Q: The target is lysine racemase from Oenococcus oeni: EAIHRSTRIEFSKSSLAYNVQYTKQVSGAKTLWLAVKSNAYGHGLLQVSKIARECGVDGLAVSVLDEGIAIRQAGIDDFILILGPIDVKYAPIASKYHFLTTVSSLDWLKSADKILGKEKLSVNLAVDTGMNRIGVRSKKDLKDEIEFLQEHSDHFSYDGIFTHFASSDNPDDHYFQRQKNRWYELIDGLIMPRYVHVMNSGAAMYHSKELPGCNSIARVGTVVYGVEPSEGVLGPIDKLKPVFELKSALTFVKKIPAGEGISYGSKFVTSRDTWIGTLPIGYGDGWLAEYQDFQLLIDGQKCRQVGQIAMDQMMVALPHEYPIGTEVTLIGKSGKYENTLYDLHKHSGVPPWKITVAFSDRLKRMVV

The starting nanobody, numbered sequentially, is: AVQLQASGGGFVQPGGSLRLSCAASGFTFDDYSMHWFRQAPGKEREFVSTINWIGYVTYYASSVKGRFTISRDNSKNTVYLQMNSLRAEDTATYYCAAKTRHGERTPRYDYWGQGTQVTVSS

Predicted structure:
Amino acid sequence: EAIHRSTRIEFSKSSLAYNVQYTKQVSGAKTLWLAVKSNAYGHGLLQVSKIARECGVDGLAVSVLDEGIAIRQAGIDDFILILGPIDVKYAPIASKYHFLTTVSSLDWLKSADKILGKEKLSVNLAVDTGMNRIGVRSKKDLKDEIEFLQEHSDHFSYDGIFTHFASSDNPDDHYFQRQKNRWYELIDGLIMPRYVHVMNSGAAMYHSKELPGCNSIARVGTVVYGVEPSEGVLGPIDKLKPVFELKSALTFVKKIPAGEGISYGSKFVTSRDTWIGTLPIGYGDGWLAEYQDFQLLIDGQKCRQVGQIAMDQMMVALPHEYPIGTEVTLIGKSGKYENTLYDLHKHSGVPPWKITVAFSDRLKRMVV
Amino acid sequence: AVQLQASGGGFVQPGGSLRLSCAASGFTFDDYSMHWFRQAPGKEREFVSTINWIGYVTYYASSVKGRFTISRDNSKNTVYLQMNSLRAEDTATYYCAAKTRHGERTPRYDYWGQGTQVTVSS
């Protein structure tokens, strides 16, 4: 992180806690697992993981083994689920770090059985109901996995089973209904483990009552990070709180005569003598080129970003001279105005989760 | 009084095009997602398309994806459905509906239009 620079993400602990409670209330889930994959959706893996429990989060979900290891190495002993399949040779490591580990095939289990030694692995069985990403696709294969786990209980604990809905936020719910029906068909008559978890953000918010017996756990990211999963189509946007603000400050200010070009290619040309500010953020920080011309907020006023966004800097048109050090809000509130991820999505075509995941390690992140 | 006035239906041959409009009044249009549904005789009403309040997030039923395009003009308080490559199975009464982006989540749409008939026949 560039800690000696004004450009920063201010992450709100209280907003995270509010969104967790709201999600539990709407979904009826008694257990909420927060997805912290991809650097906690860009908000900072360790800083989010450290505050999660006090915000009401009951466990963490990551995509890859190394994300889970980093959390453990930071001294966090919370429940951790590894959602992505791991190479079988790392099964003993997953056991030693106490991860609930996702398994997609019987062959994987057979190979792991040979190398676990004295280790006992906590197993989360993946069931593919139509996402077509990972997991078994037939009741026979699922039953074979469960029987293998029971027959090899010296090496395995059958602790979780899950599926993932591909279309839970779609107003056309035909595919959701197909996956749901397939799920209940596949699990009917089988031994179920402690953790049965099928609800992503859309399922938790819109379909929980349609998932009897399988709706106690919400495994969510988007909604807890303050983004309504359908962006206002199926549910209201004003019941979730934004979890962060992105702020910077002017590092240089000058008055540019009419007719001068700004930044690469001189594609923006001043139409009159114009005050131009410079601020230390660019596409190297994850403020993508697609965000060009977005309205920034300075002293409660809208100020247009002008010219191509450079790797490390960009320029903004000012209504008058401002001192060096004047704060600039890129995402968040300034006076009566607010820039939201929805506003940036509309401007750029880049969805909220892609906006935040794109933030680089250089951006300073702090909990407020 | 709230009104959603759907128009633009009619007769068209297979492969043809129609553009439906739904003009809204009596509420703050910019605060609502807009939706199209259709109902053929003897069938249940089905989802066709939706567009969120800002106009960028859209959804389509699989049966119409690639052929139909939803759009909105907030300055005219109107949502549109451009229907291309029409087929006999697209024959139905088409309804627009509005749902607020504010307040409590409900499973219901706040307002419904009266519908406009689309008939696709040779």
């Amino acid at each position: 992180e560039a800690i000696h620079r004004s450009t920063r993400i201010e992450f709100s602990k209280s907003s995270l806690a509010y969104n967790v409670q709201y999600t539990k209330q709407v979904s009826g889930a008694k257990t909420l697992w927060l997805a912290v994959k991809s650097n906690a959706y860009g908000h900072g893996l360790l800083q989010v993981s450290k505050i999660a429990r006090e915000c009401g989060v009951d466990g963490l979900a990551v995509s890859v083994l190394d994300e889970g290891i980093a959390i453990r190495q930071a001294g966090i002993d919370d429940f951790i689920l590894i959602l992505g399949p791991i190479d079988v040779k790392y099964a003993p490591i997953a056991s030693k770090y106490h991860f609930l580990t996702t398994v997609s095939s019987l062959d994987w289990l057979k190979s792991a059985d040979k190398i676990l030694g004295k280790e006992k692995l906590s197993v989360n069985l993946a069931v593919d109901t139509g996402m077509n990403r990972i997991g078994v696709r037939s009741k026979k294969d699922l039953k074979d996995e469960i029987e293998f786990l029971q027959e090899h209980s010296d090496h395995f604990s059958y602790d979780g089973i899950f599926t993932h809905f591909a279309s839970s936020d779609n107003p056309d719910d035909h595919y959701f209904q197909r996956q749901k029906n397939r799920w209940y068909e596949l699990i009917d008559g089988l031994i179920m483990p402690r953790y049965v978890h099928v609800m992503n953000s859309g399922a938790a918010m819109y379909h929980s009552k349609e998932l009897p017996g399988c709706n106690s756990i919400a495994r969510v990211g988007t909604v807890v990070y303050g983004v309504e999963p359908s962006e206002g189509v199926l549910g209201p946007i004003d019941k979730l709180k934004p979890v962060f603000e992105l702020k910077s400050a002017l590092t240089f200010v000058k008055k540019i005569p009419a007719g001068e070009g700004i930044s690469y290619g001189s594609k923006f040309v001043t139409s009159r003598d114009t005050w131009i500010g410079t601020l230390p953020i660019g596409y190297g920080d994850g403020w993508l080129a697609e965000y060009q011309d977005f309205q920034l907020l300075i002293d409660g006023q809208k100020c247009r970003q002008v010219g191509q966004i450079a790797m490390d800097q960009m320029m903004v048109a000012l209504p008058h001279e401002y001192p060096i050090g004047t704060e600039v809000t890129l995402i968040g509130k300034s006076g009566k105005y607010e820039n939201t991820l929805y506003d940036l999505h509309k401007h750029s075509g880049v969805p909220p989760w892609k906006i935040t995941v794109a933030f680089s390690d250089r951006l300073k992140r702090m909990v407020v | 009084a709230v009104q959603l006035q759907a128009s633009g239906g009619g007769f068209v041959q297979p492969g043809g095009s129609l553009r439906l409009s739904c003009a809204a009044s009596g509420f703050t249009f910019d605060d609502y997602s807009m939706h199209w549904f259709r109902q053929a005789p003897g069938k249940e009403r089905e989802f066709v398309s939706t567009i969120n309040w800002i106009g960028y997030v859209t959804y389509y039923a699989s049966s119409v994806k690639g052929r139909f395009t939803i759009s909105r003009d907030n300055s005219k308080n109107t949502v549109y459905l451009q229907m291309n490559s029409l087929r006999a199975e697209d024959t139905a009464t088409y309804y627009c509906a509005a749902k607020t982006r504010h307040g409590e989540r409900t499973p219901r749409y706040d307002y419904w239009g009266q519908g406009t008939q689309v008939t696709v026949s040779s």

All structures and binding outcomes here are computed, not measured.

After R101D, does the binder bind more or less avidly?

A: Probably less avidly, the predictions suggest. In CDR3, R101 rests against target I237, and their backbones share a hydrogen bond. Aspartate loses both interactions, only grazing that loop, and the binder shifts. The start remains the template, the best design so far.

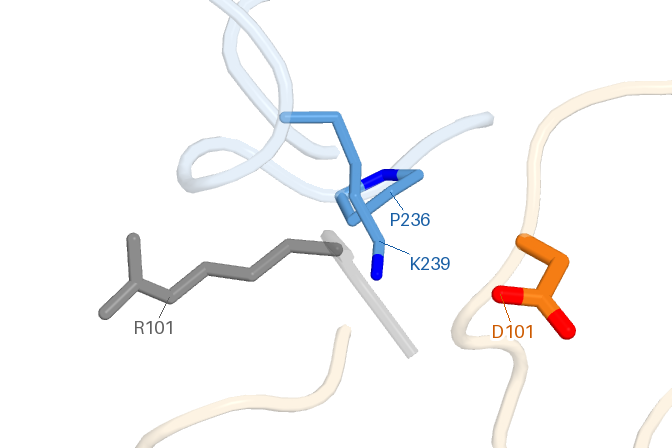
R101D near target P236 and K239, with the old binder overlaid on the new pose (old side chain gray, new orange, target blue). Throughout, dashed lines are the polar contacts of just the one model drawn; only those that persist from model to model count as bonds in the text.

Q: Is R101N likely to gain or lose affinity?

A: It is predicted to gain, and becomes the template. Asparagine keeps the backbone bond to target I237 and also touches G232, although binder H102 loses its hydrogen bond to target D238. A compact neutral residue may suit this loop better than either charge.

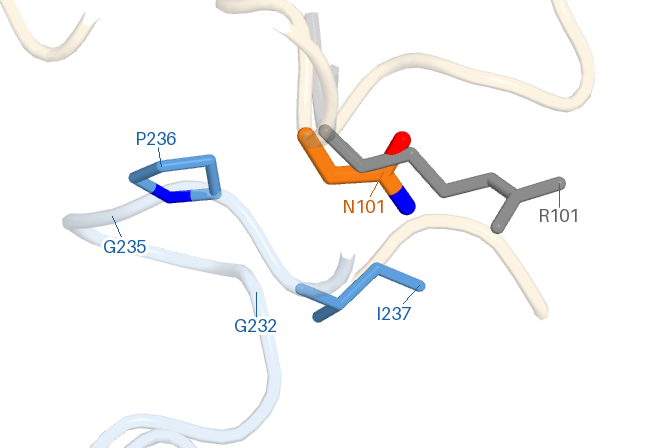
R101N beside target G232, G235, P236 and I237.

Q: What do S33R and E104Y do to binding?

A: They slightly impair predicted binding, so the template stands. In CDR1, arginine keeps serine's contact with target V233 and bonds to the backbone of G232, V233 and G235. In CDR3, E104 only grazes target K239, whereas tyrosine bonds to target Y22 and lies against V26, M205 and Y206. However, the binder shifts, and its F47 leaves target P171 and D172, perhaps outweighing those gains.

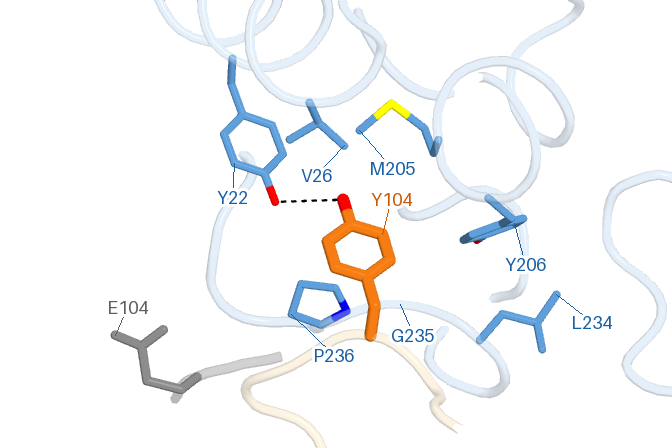
E104Y among target Y22, V26, M205 and Y206, with the old binder overlaid on the new pose.

Q: How should S33T with H102W affect complex formation?

A: It is predicted to be disfavoured, and neither edit stays. Threonine adds a hydrogen bond to the backbone of target G232, and tryptophan in CDR3 reaches target I237 as well as D238. Meanwhile, binder T50 loses target V233, and binder N52 loses its bond to target E231. The extra bulk may unsettle the fit, but neither edit can be singled out.

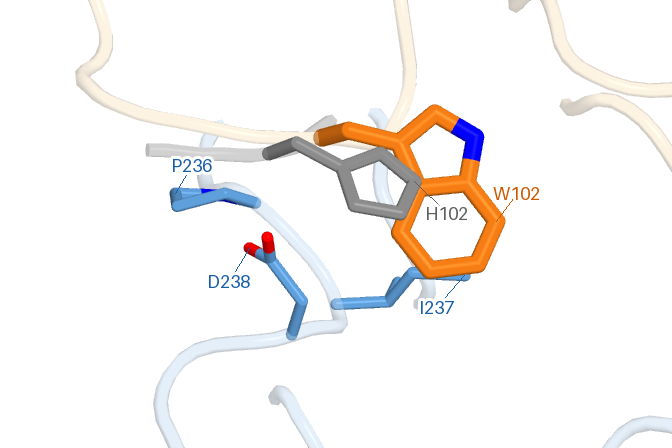
H102W beside target P236, I237 and D238.

Q: Verdict on S33A with V57K?

A: Beneficial, by prediction, and both join the template. Alanine preserves the contact with target V233. In CDR2, valine simply touches target E231, while lysine adds a salt bridge. That charge pairing plausibly helps, though the credit cannot be divided between the edits.

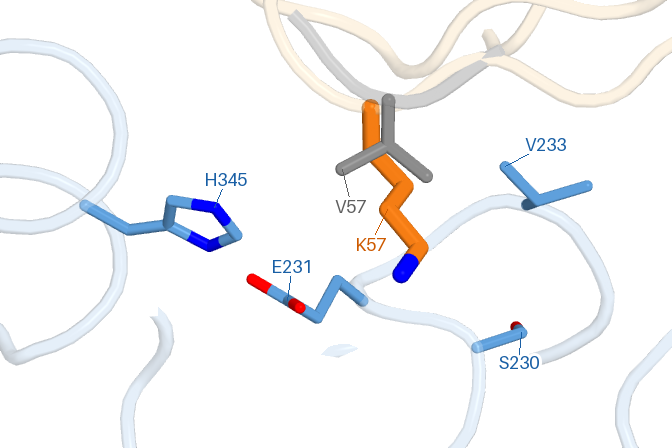
V57K near target S230, E231, V233 and H345.

Q: How does A33N affect recognition of the target?

A: Predicted recognition probably suffers, so alanine stays. Asparagine still touches target V233 and bonds to the G232 backbone, but binder T50, W53 and I54 trade away existing interactions. A small residue here may let CDR2 settle more easily.

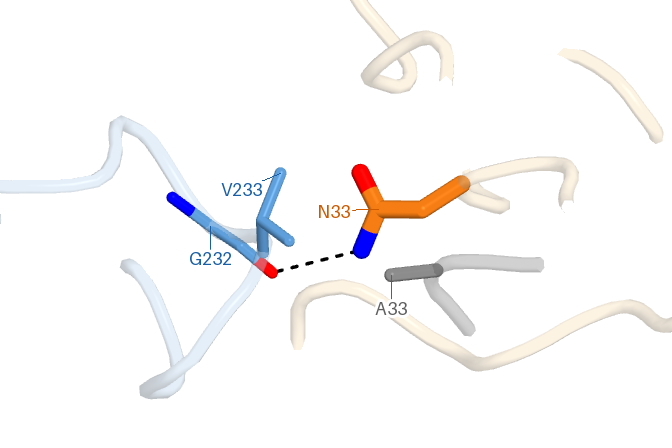
A33N beside target G232 and V233.

Q: After Y56D and H102K, is binding more or less avid?

A: Apparently neither; modelled binding looks about the same, and the template stands. In CDR2, Y56 bonds to target E231 and touches Y342, H345 and K346, whereas aspartate just bonds to H345. Lysine keeps histidine's contact with target D238 but loses I237. The lost contacts may matter little, or the edits may offset each other.

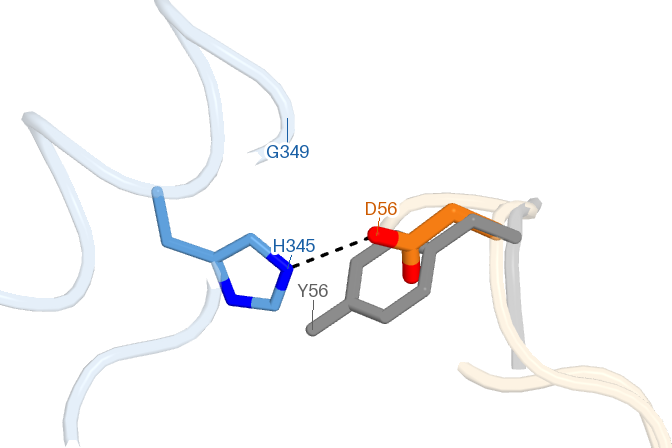
Y56D near target H345 and G349, with the old binder overlaid on the new pose.

Q: Is the candidate with T50A and H102R likely to gain or lose affinity?

A: A gain is expected, and both edits carry forward. In CDR2, threonine sits against target P171 and V233, which alanine hardly reaches. Arginine keeps target D238 but loses I237, and binder R105 gains target M205. Relief of crowding at 50 or a positive charge near D238 could contribute; the pair does not reveal which.

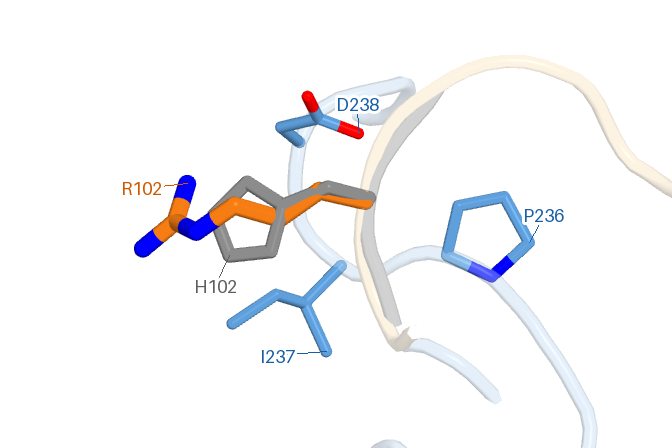
H102R beside target P236, I237 and D238.

Q: What does Y59L do to binding?

A: It impairs predicted binding and is dropped. This CDR2 tyrosine hydrogen-bonds to the side chain and backbone of target D169 and spreads over N170, P171, S230 and V233. Leucine retains only P171 and V233, suggesting that the ring's reach and its hydroxyl matter.

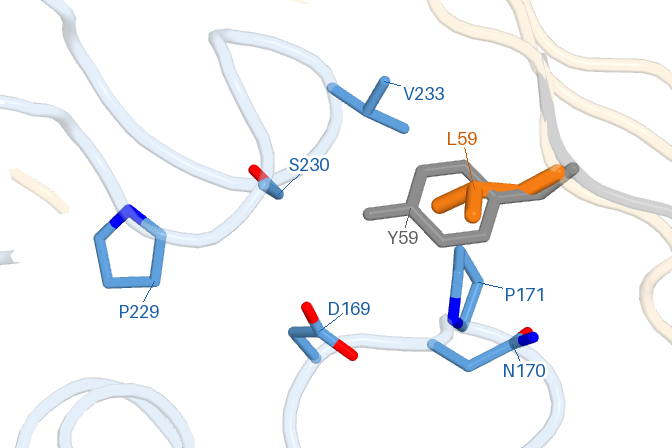
Y59L among target D169, N170, P171, S230 and V233.

Q: What is the outlook for complex formation with K99L?

A: It is predicted to be essentially unaffected, so the template keeps lysine. Both residues touch target L234 from CDR3, so the contact may depend on the hydrocarbon they share more than on charge.

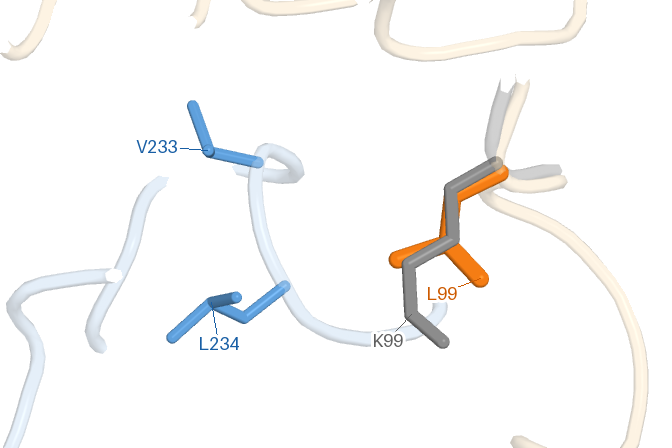
K99L beside target V233 and L234.

Q: Verdict on A50K?

A: Strongly detrimental in the prediction, and it is dropped. Alanine just brushes target P171 and V233. With lysine, the binder cannot be placed reliably, so there are no new contacts to interpret. A long, charged side chain may not fit beside these nonpolar residues.

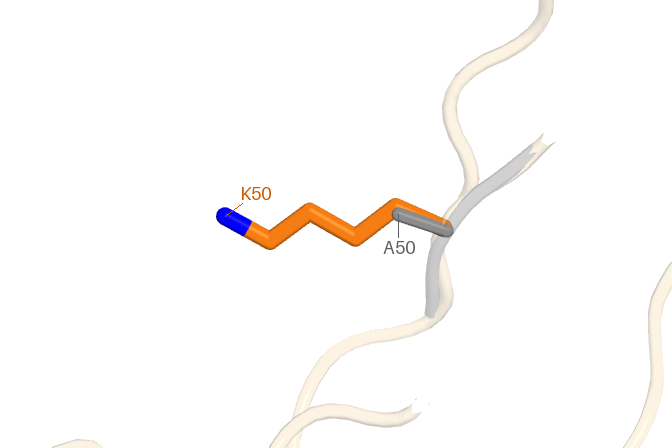
A50K, with the old binder overlaid on the new pose and no target residue close enough to draw.

Q: Can you help me understand how Y56A affects recognition?

A: Predicted recognition improves, making this the template. Alanine gives up tyrosine's contacts with target E231 and Y342 but still meets H345 and K346. Binder I54 gains target D343 and loses a hydrogen bond to K346. The contacts do not clearly explain the gain, though a small residue may sit more comfortably against this helix.

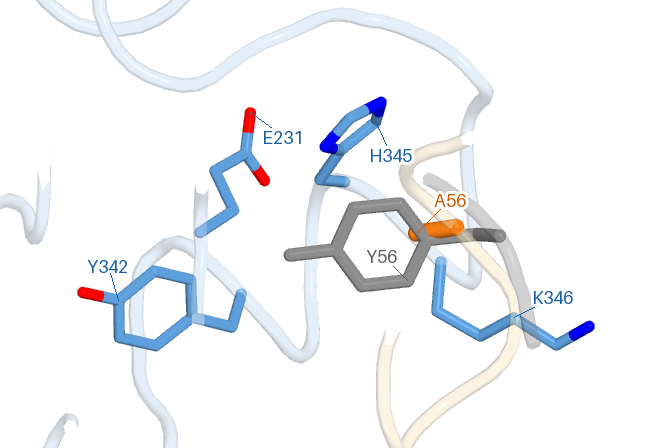
Y56A near target E231, Y342, H345 and K346.

Q: After R105F, does the binder hold on more or less avidly?

A: Neither, it seems; computed binding is about level, and arginine stays. In CDR3, R105 touches target V26, M205 and P236 and bonds to the M205 backbone. Phenylalanine instead meets target Y206 and L234, apparently an even trade.

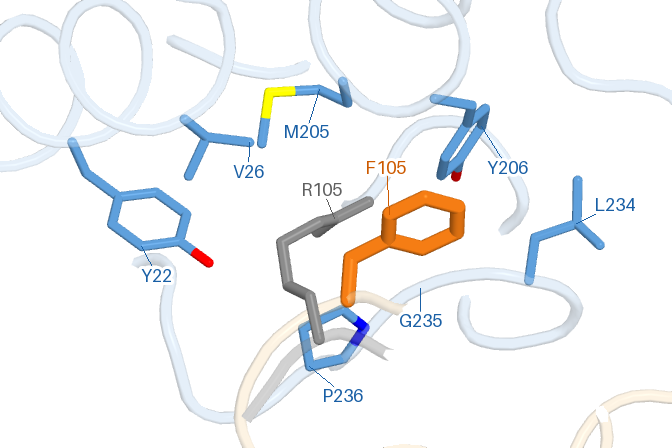
R105F among target V26, M205, Y206, L234 and P236.

Q: Should A50L gain or lose affinity?

A: It is predicted to lose a great deal, and is dropped. Leucine presses against target P171 and V233, which alanine only skims, but binder A33 loses its contact with V233, binder H35 its hydrogen bond there, and binder F47 its contact with P171. Filling this space seems to displace the neighbours.

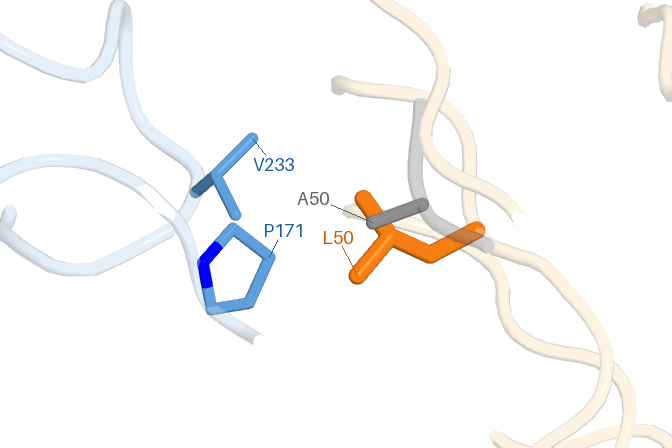
A50L beside target P171 and V233.

Q: What does A50M do to binding?

A: It greatly impairs predicted binding, so alanine stays. Methionine also reaches target P171 and V233. Binder A33 and H35 lose the same interactions, and binder Y59 no longer lies against target D169. Even a flexible side chain appears too large here.

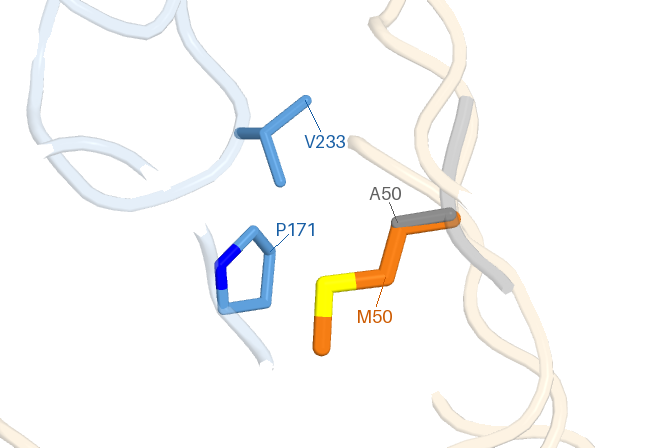
A50M beside target P171 and V233.

Q: Which candidate is best overall?

A: The one carrying S33A, T50A, Y56A, V57K, R101N and H102R. It is predicted to bind far better than the start, with a confidently modelled interface. Its sequence is: AVQLQASGGGFVQPGGSLRLSCAASGFTFDDYAMHWFRQAPGKEREFVSAINWIGAKTYYASSVKGRFTISRDNSKNTVYLQMNSLRAEDTATYYCAAKTNRGERTPRYDYWGQGTQVTVSS

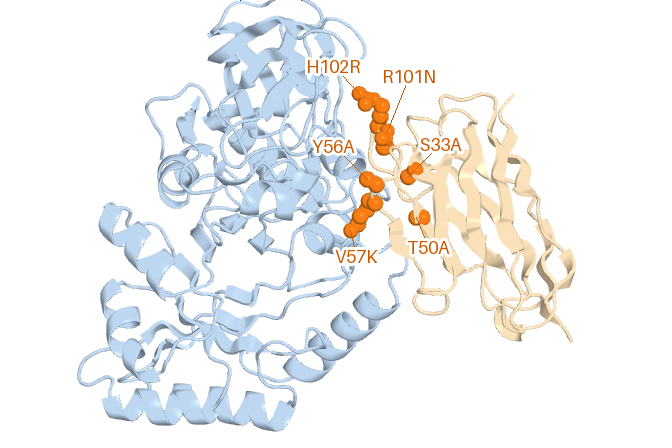
The final complex, with the target pale blue, the binder pale orange and side chains that differ from the start as orange spheres.

Q: What does this target want from a binder?

A: The predictions favour a close fit along the target loop from E231 to K239. Binder H35, N52 and N101 hydrogen-bond to its backbone, with neutral asparagine preferred over arginine and probably aspartate at 101. Binder K57 and R102 place positive charges by target E231 and D238, though neither is assessed alone. Aromatic residues flank the loop: binder W53 meets target I237 and Y342, binder F47 meets target P171 and D172, and binder Y59 bonds to target D169 where leucine cannot.

The predictions also favour alanine at binder positions 33, 50 and 56, while 99 and 105 tolerate hydrophobic replacements. They argue against adding contacts at the neighbours' expense, and above all against a large side chain at 50.